The target is a thioredoxin family protein from Deinococcus, and thioredoxin-like proteins typically carry a pair of nearby cysteines used in redox chemistry. Its sequence is: MKKILPAVLFSTVLLVSSQPLAAQLTYDSSHDPWKDFSIAQKEAKLKKLNILIDIGGDWCIDCRHLDEFFNSNTQLKDYLLKSFIVLKVYEGSERDNSDFLSQLPRTGWVPSLFVVRADGKILEVMDARKLAAGNTYDPKKMQAFLSKWGLKK

The binder is a 73-residue miniprotein built largely from three helices, and it starts as: EEELEEEIEEIEEELEALPPEQRKKNYKARYQIKAEIRKEMEEEGLGDLPIEEKYKILLKRFLRELRKLLKSQ

Predicted structure:
């Protein structure tokens, strides 16, 4: 007789030390943007920072170019991550986020960036086309945008 | 191009004036239309064009699809 295999003990070890969901740095279509935003508001209040909402998806080449831009501009990336609670929200066919997305002014393009105060007030709407330089982004325009609402130097 | 943006805005206003069930359905459809157009543009080799040029192409194609969407109401 074969030994009884122990019951499939799927002890999912919850990695409770993971970063807060308020620092959602991917366009993850499995996430609920309302829950993520609520967490971002709490963290923004605690740290006295604004929230930067980044609407897009990995299907979007210009959204991938935005990530590449920051990866190639590390001082600007460091400033972004220190100055804002960054919240990426998925837009696309894999998850219907239209209830959340309809709360934001329409820009007609992705990626779209929104500066939001911890209490939910929209401070600025930035269509990423206004930051464009060819098929990527302008470091001076990006720095001016972020420094307007970010940590004072 | 302002004329394209104006016609798009007019159609979107008409769609948003529809009953709530249709308005929600059409809001989702507009997201899907934009995503599909941009995917098609990448498959056509247009992904590396300047962003402003891609936006002009998007406006023309999106308007065509919006006209179809409105007619289907």
């Amino acid at each position: 007789m074969k030994k009884i295999l122990p019951a499939v003990l799927f002890s999912t070890v919850l990695l409770v030390s993971s970063q807060p969901l308020a620092a959602q740095l991917t366009y993850d279509s499995s996430h609920d943007p309302w829950k993520d935003f609520s967490i971002a508001q709490k963290e923004a209040k605690l740290k006295k920072l604004n929230i930067l909402i980044d609407i897009g998806g990995d299907w979007c080449i210009d959204c991938r170019h935005l990530d590449e831009f920051f990866n190639s501009n590390t001082q600007l990336k460091d400033y972004l991550l220190k100055s804002f609670i960054v919240l990426k929200v998925y837009e696309g066919s894999e998850r219907d986020n239209s209830d959340f997305l309809s709360q934001l002014p329409r820009t007609g393009w992705v990626p779209s960036l929104f500066v939001v105060r911890a209490d939910g007030k929209i401070l600025e709407v930035m269509d990423a086309r206004k930051l464009a330089a060819g098929n990527t982004y302008d470091p001076k325009k990006m720095q001016a945008f972020l420094s307007k609402w970010g940590l004072k130097k | 191009e302002e004329e394209l943006e104006e016609e798009i805005e007019e159609i979107e206003e008409e769609l948003e004036a529809l009953p709530p069930e249709q308005r929600k359905k059409n809001y989702k459809a507009r997201y899907q239309i934009k995503a599909e157009i941009r995917k098609e543009m990448e498959e056509e080799g247009l992904g590396d064009l300047p962003i402003e040029e891609k936006y002009k192409i998007l406006l023309k194609r999106f308007l065509r699809e919006l006209r179809k969407l409105l007619k289907s109401q």

Every structure and every effect on binding described here is computed: these are plausible estimates from a structure prediction model, and nothing has been measured.

In the starting model, the binder's second and third helices do most of the work. On helix 2, R38 rests on the target's W59 and W109, pairs with D62 and hydrogen-bonds to the backbone of V110, while E42 lies against I61 and forms a salt bridge with R64. Y31 covers E91 and L101, and Y27 sits on S98 and S102. On helix 3, I51 fills a pocket lined by D62, W109, R129, A132, N135 and Y137, K54 pairs with D62, and Y55 and L58 cover W109. Helix 1 contributes mainly E16, which pairs with R106.

The first round combines E12->Q, K28->F and Y55->R, and it scores far below the starting design, which stays the incumbent. Before the change, E12 sits at the edge of R106, K28 lies along D96, and Y55 rests on W109 and R129. The model no longer places the complex with confidence, so the new contacts can't be read. Losing E12's negative charge near R106 may contribute, but the three replacements aren't separated.

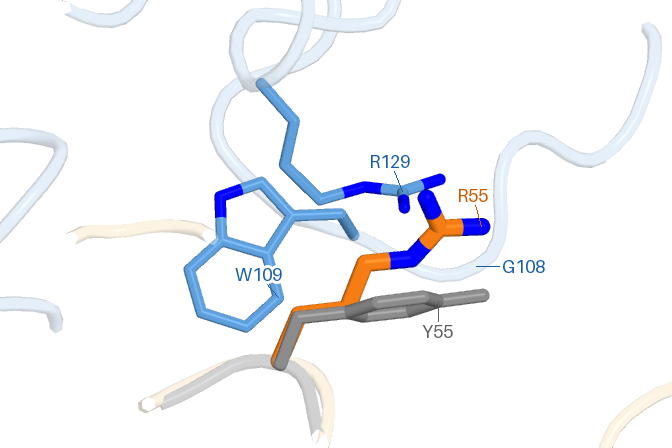
Close-up of Y55->R, with the variant laid onto the earlier pose: old side chain gray, new one orange, and target residues G108, W109 and R129 blue. Dashes in these pictures mark polar contacts in a single prediction; the text goes by what most predictions agree on, which may be fewer bonds.

Next come Y31->N, E42->N and I51->R together. Predicted affinity decreases sharply, and the incumbent stands. The originals cover E91 and L101 (Y31), hold I61 and R64 (E42) and fill the pocket around A132 and Y137 (I51). No reliable arrangement emerges for the variant. Putting a charged side chain where apolar I51 was buried is a likely part of the problem, though the round can't prove it.

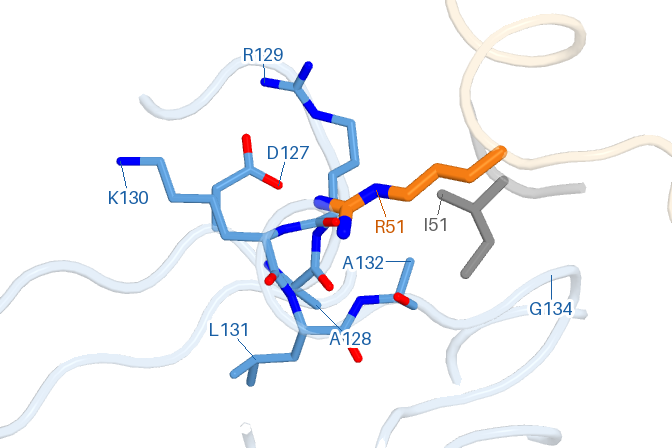
Close-up of I51->R, laid onto the earlier pose, with target residues from D127 to A132 and G134.

Round three makes a single replacement, Y27->R on helix 2. Predicted binding is improved, and R27 is carried forward. The tyrosine had rested on S98 and S102; the arginine keeps only S102, while Q32 newly reaches S93 and R30 no longer crowds the like-charged R106. A positive side chain probably suits this stretch because the acids D96 and D99 lie close by.

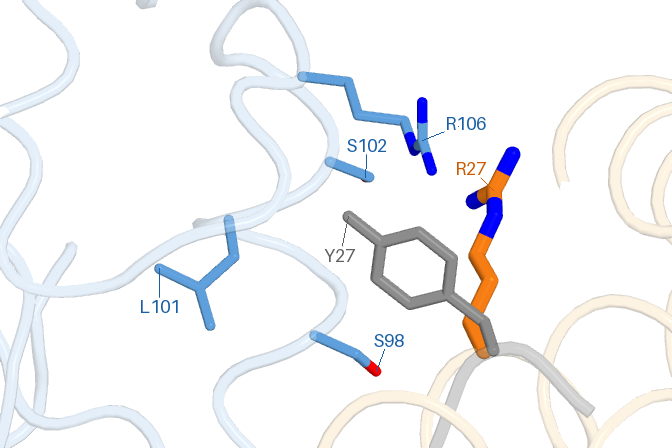
Close-up of Y27->R, with target residues S98, L101, S102 and R106.

E42->D, D48->K and K54->R follow as a set, and computed binding goes down by a large margin, so the incumbent is kept. E42 holds R64 and I61, K54 pairs with D62, and D48, in the loop before helix 3, only grazes I61, H65 and N135. The model loses its confident placement. Aspartate keeps the charge of E42 but is shorter, which may leave R64 out of easy reach; the other two changes could matter as well.

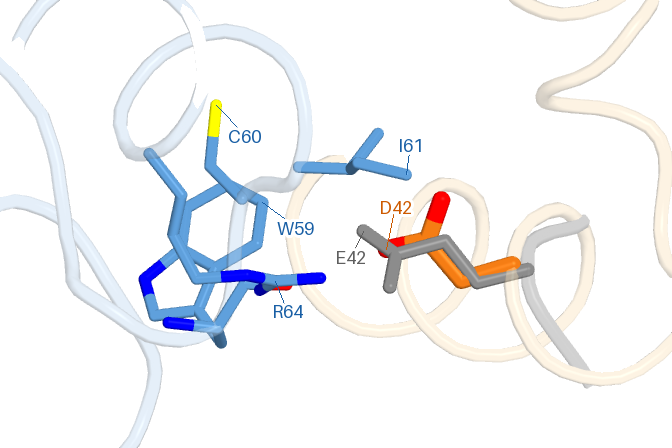
Close-up of E42->D, laid onto the earlier pose, with target residues W59, C60, I61 and R64.

The fifth round joins E42->D again with Y55->R and L58->F. This too scores far below the incumbent, which remains. Y55 and L58 both cover W109 from helix 3, and E42 makes its usual contacts with I61 and R64. Once more the prediction doesn't settle on a binding mode. The shorter acid at position 42 is again a reasonable suspect, but not an isolated one.

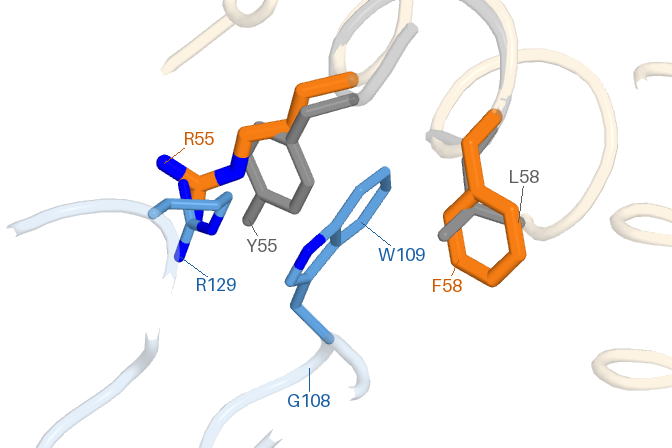
Close-up of Y55->R and L58->F, laid onto the earlier pose, with target residues G108, W109 and R129.

L63->A, on helix 3, is tried alone. It is predicted to impair binding severely, and the incumbent is unchanged. L63 has no steady contact with the target, so the interface doesn't explain the loss. Perhaps the smaller alanine weakens packing within the binder itself, but the contacts can't confirm that.

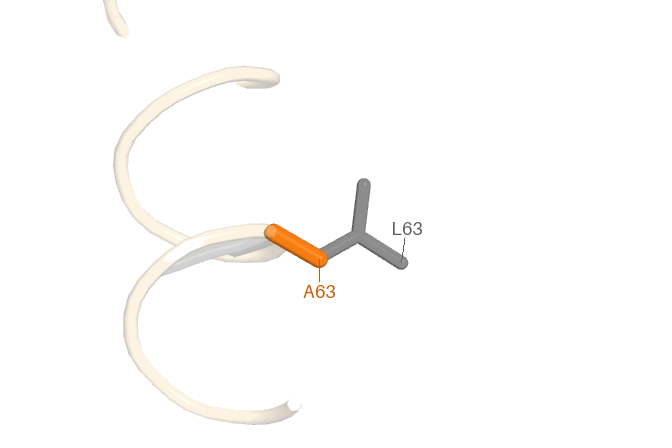
Close-up of L63->A, laid onto the earlier pose, with no target residue near enough to be drawn.

Round seven combines R38->Q, D48->K and Y55->R. Predicted affinity increases, and all three replacements enter the incumbent. Q38 gives up the salt bridge with D62 and the contact with W109, but stays on W59 and now hydrogen-bonds to the backbone of I61. K48 merely grazes N135. R55 still lies against W109 and R129, despite the like charge of the latter; its long side chain may be what keeps the tryptophan covered. Elsewhere, R27 gains a salt bridge with D96 and a hydrogen bond to S98. Which replacement brings the gain is unresolved.

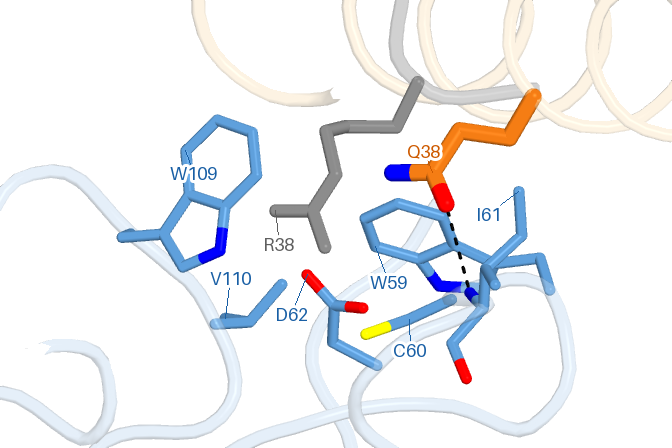
Close-up of R38->Q, with target residues W59, C60, I61, D62, W109 and V110.

K28->N, Q38->L and E42->V are introduced together, and the result scores far below the incumbent, which holds. K28 now touches S93, Q38 holds the backbone of I61, and E42 pairs with R64. The variant has no dependable pose. Valine can't replace the negative charge facing R64, a plausible cost among three untested separately.

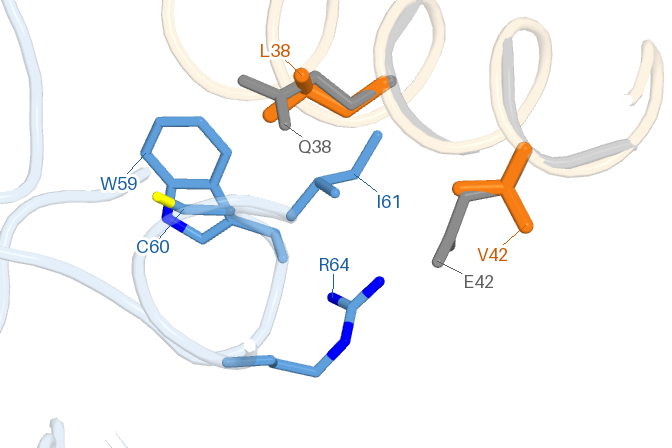
Close-up of Q38->L and E42->V, laid onto the earlier pose, with target residues W59, C60, I61 and R64.

Then K28->R, E42->Q and L58->F are combined. Computed binding again goes down heavily, and the incumbent stays. This time the contacts are visible: R28 hydrogen-bonds to the backbone of S93 and F58 still covers W109, but Q42 only brushes I61 and R64. Losing the negative charge opposite R64 is the most evident deficit, though the grouping leaves it unproven.

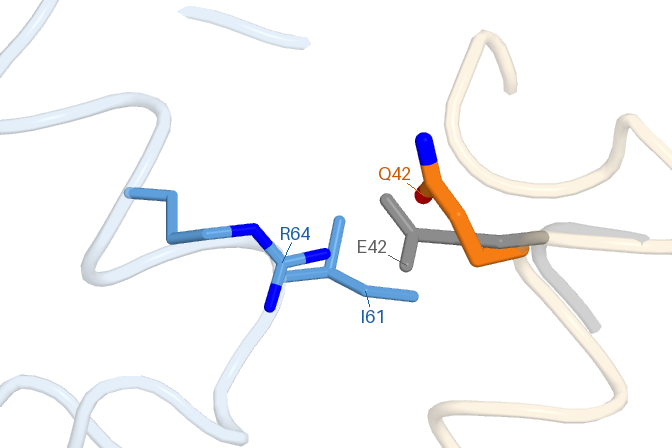
Close-up of E42->Q, with target residues I61 and R64.

Round ten changes the binder's start and the loop before helix 3: E1->W, G47->H and P50->L. Predicted binding is greatly reduced, and nothing is carried forward. E1 skims R129, G47 skims I61, H65 and N135, and P50 sits on G134. The complex can't be placed confidently afterward. Tryptophan removes a negative charge near R129, which may hurt, but the contacts don't say which change dominates.

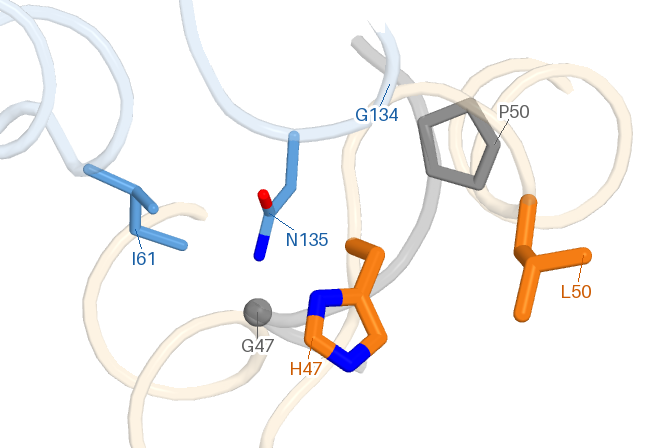
Close-up of G47->H and P50->L, laid onto the earlier pose, with target residues I61, G134 and N135.

Q38->M stands alone in the next round, and it scores below the incumbent, which is retained. Methionine touches more of the target, reaching W59, C60, I61 and W109, yet it loses the hydrogen bond to the backbone of I61. The polar group of glutamine therefore seems worth more here than extra apolar contact.

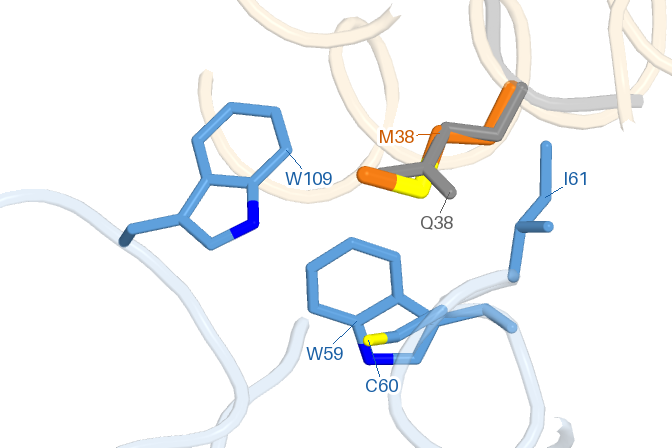
Close-up of Q38->M, with target residues W59, C60, I61 and W109.

K54->R is also made singly. Predicted binding is essentially unchanged, and the incumbent keeps its lysine. Arginine preserves both the contact with I61 and the salt bridge with D62, as expected from its matching charge. R27's salt bridge with D96 disappears, with no clear penalty.

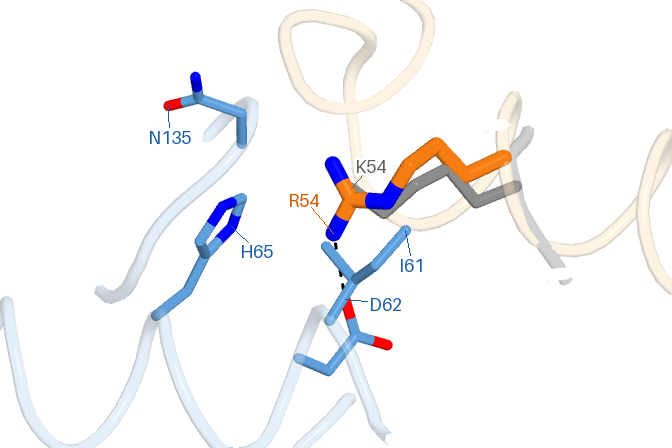
Close-up of K54->R, with target residues I61, D62, H65 and N135.

Round thirteen brings in Q32->L, E42->W and I51->S. It is predicted to impair binding badly, so the incumbent remains. Q32 barely reaches S93, but E42 pairs with R64, and I51 contacts D62, A132, N135 and Y137 as well as sharing a backbone hydrogen bond with G134. No trustworthy pose survives. Small, polar serine is poorly matched to I51's apolar role, a likely but unisolated contributor.

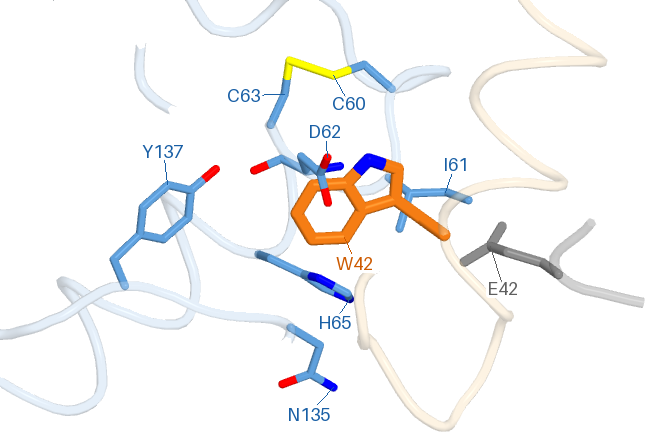
Close-up of E42->W, laid onto the earlier pose, with target residues including I61, D62, H65, N135 and Y137.

E5->W, E9->M and G47->M come next. The set scores below the incumbent, which is kept, though the drop is less severe than in many rounds. W5 lies on R106 and G108, M9 grazes R106, M47 covers I61, and I51 gains T136. More contact doesn't help here, perhaps because two negative charges are lost near the basic R106 and R129.

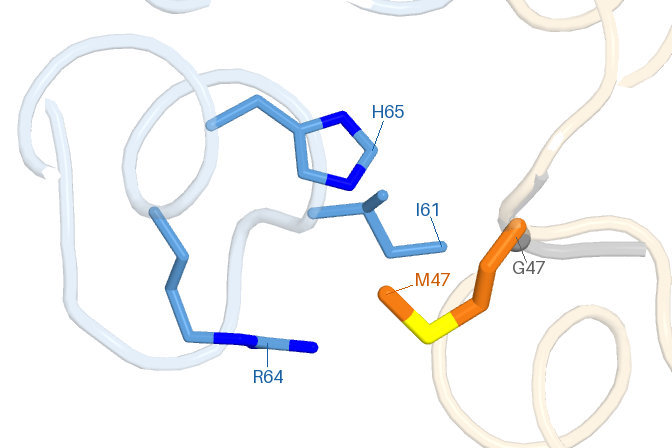
Close-up of G47->M, with target residues I61, R64 and H65.

R27->K is a lone replacement, and predicted affinity stays about level; the incumbent retains arginine. Lysine keeps the hydrogen bond to S98 but not the salt bridge with D96. The shared positive charge may be enough at this site.

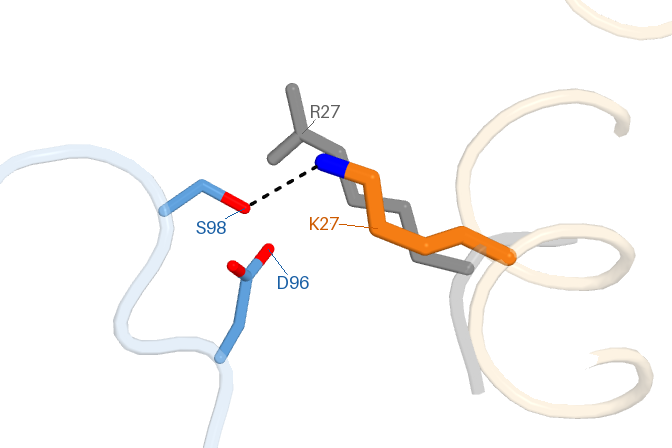
Close-up of R27->K, with target residues D96 and S98.

Round sixteen joins E14->Q, L49->I and L58->Q. Predicted binding is improved, and all three become part of the incumbent. Q14 has no steady target contact and I49 only grazes N135, whereas Q58 still lies on W109 and adds a hydrogen bond to it. That added polar contact is an attractive explanation, but not an isolated one. E5 also gains a salt bridge with R129 and E9 settles on R106, while K28 lets go of S93.

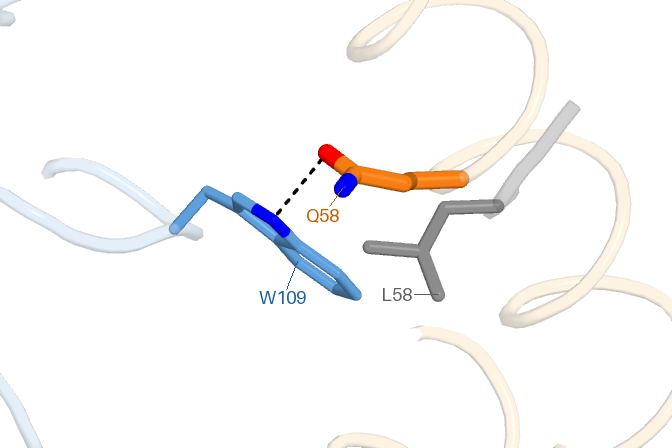
Close-up of L58->Q, with target residue W109.

The last round tests R27->A, K34->N and P50->K. Computed binding falls steeply, and the incumbent is left as it was. K34 had covered W59 and W109 and paired with E91; N34 reaches only G108. A27 and K50 keep just marginal contacts, and the binder shifts, losing the salt bridges from E1 and E5 to R129. Asparagine's shorter, uncharged side chain can't replace K34's pairing with E91, although the other two changes may share the blame.

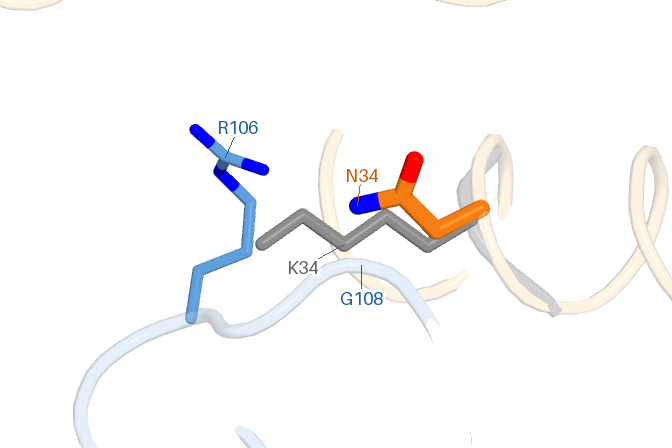
Close-up of K34->N, with the old binder laid onto the new pose and target residues R106 and G108.

The overall best is thus the design from round sixteen, which differs from the start by Y27->R, R38->Q, D48->K, Y55->R, E14->Q, L49->I and L58->Q. It scores far above the starting design, and its interface is modelled with confidence: EEELEEEIEEIEEQLEALPPEQRKKNRKARYQIKAEIQKEMEEEGLGKIPIEEKRKIQLKRFLRELRKLLKSQ

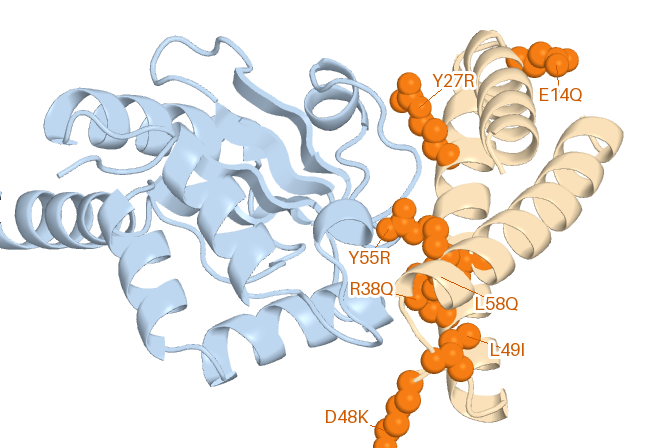
The whole final complex, with the target pale blue, the binder pale orange and the side chains that differ from the start shown as orange spheres.

Taken together, the predictions favor a binder that reads this surface as a few apolar patches ringed by charge. Around W59 and W109, they favor side chains that cover the rings while offering polar groups: Q38, K34, R55 and Q58, with L59 and F62 adding apolar cover. Only at position 38 does a single replacement support this directly, since methionine does worse than glutamine. Position 42 appears to want a full-length glutamate for R64 and I61; every round that changes it fares far worse, though always alongside other edits. I51 looks best left apolar in its pocket by A132 and Y137, and P50 is best kept against G134, with the same reservation. Position 54 needs a positive charge for D62, and lysine or arginine serves equally well. Position 27 favors a positive charge near D96 and S98 over tyrosine. Along helix 1, acids at positions 1, 5, 9 and 12 suit the basic R106 and R129. What to avoid is trading these charges for bulky apolar groups, putting charge or a small polar group at position 51, and trimming L63, which matters in the predictions even though it doesn't touch the target.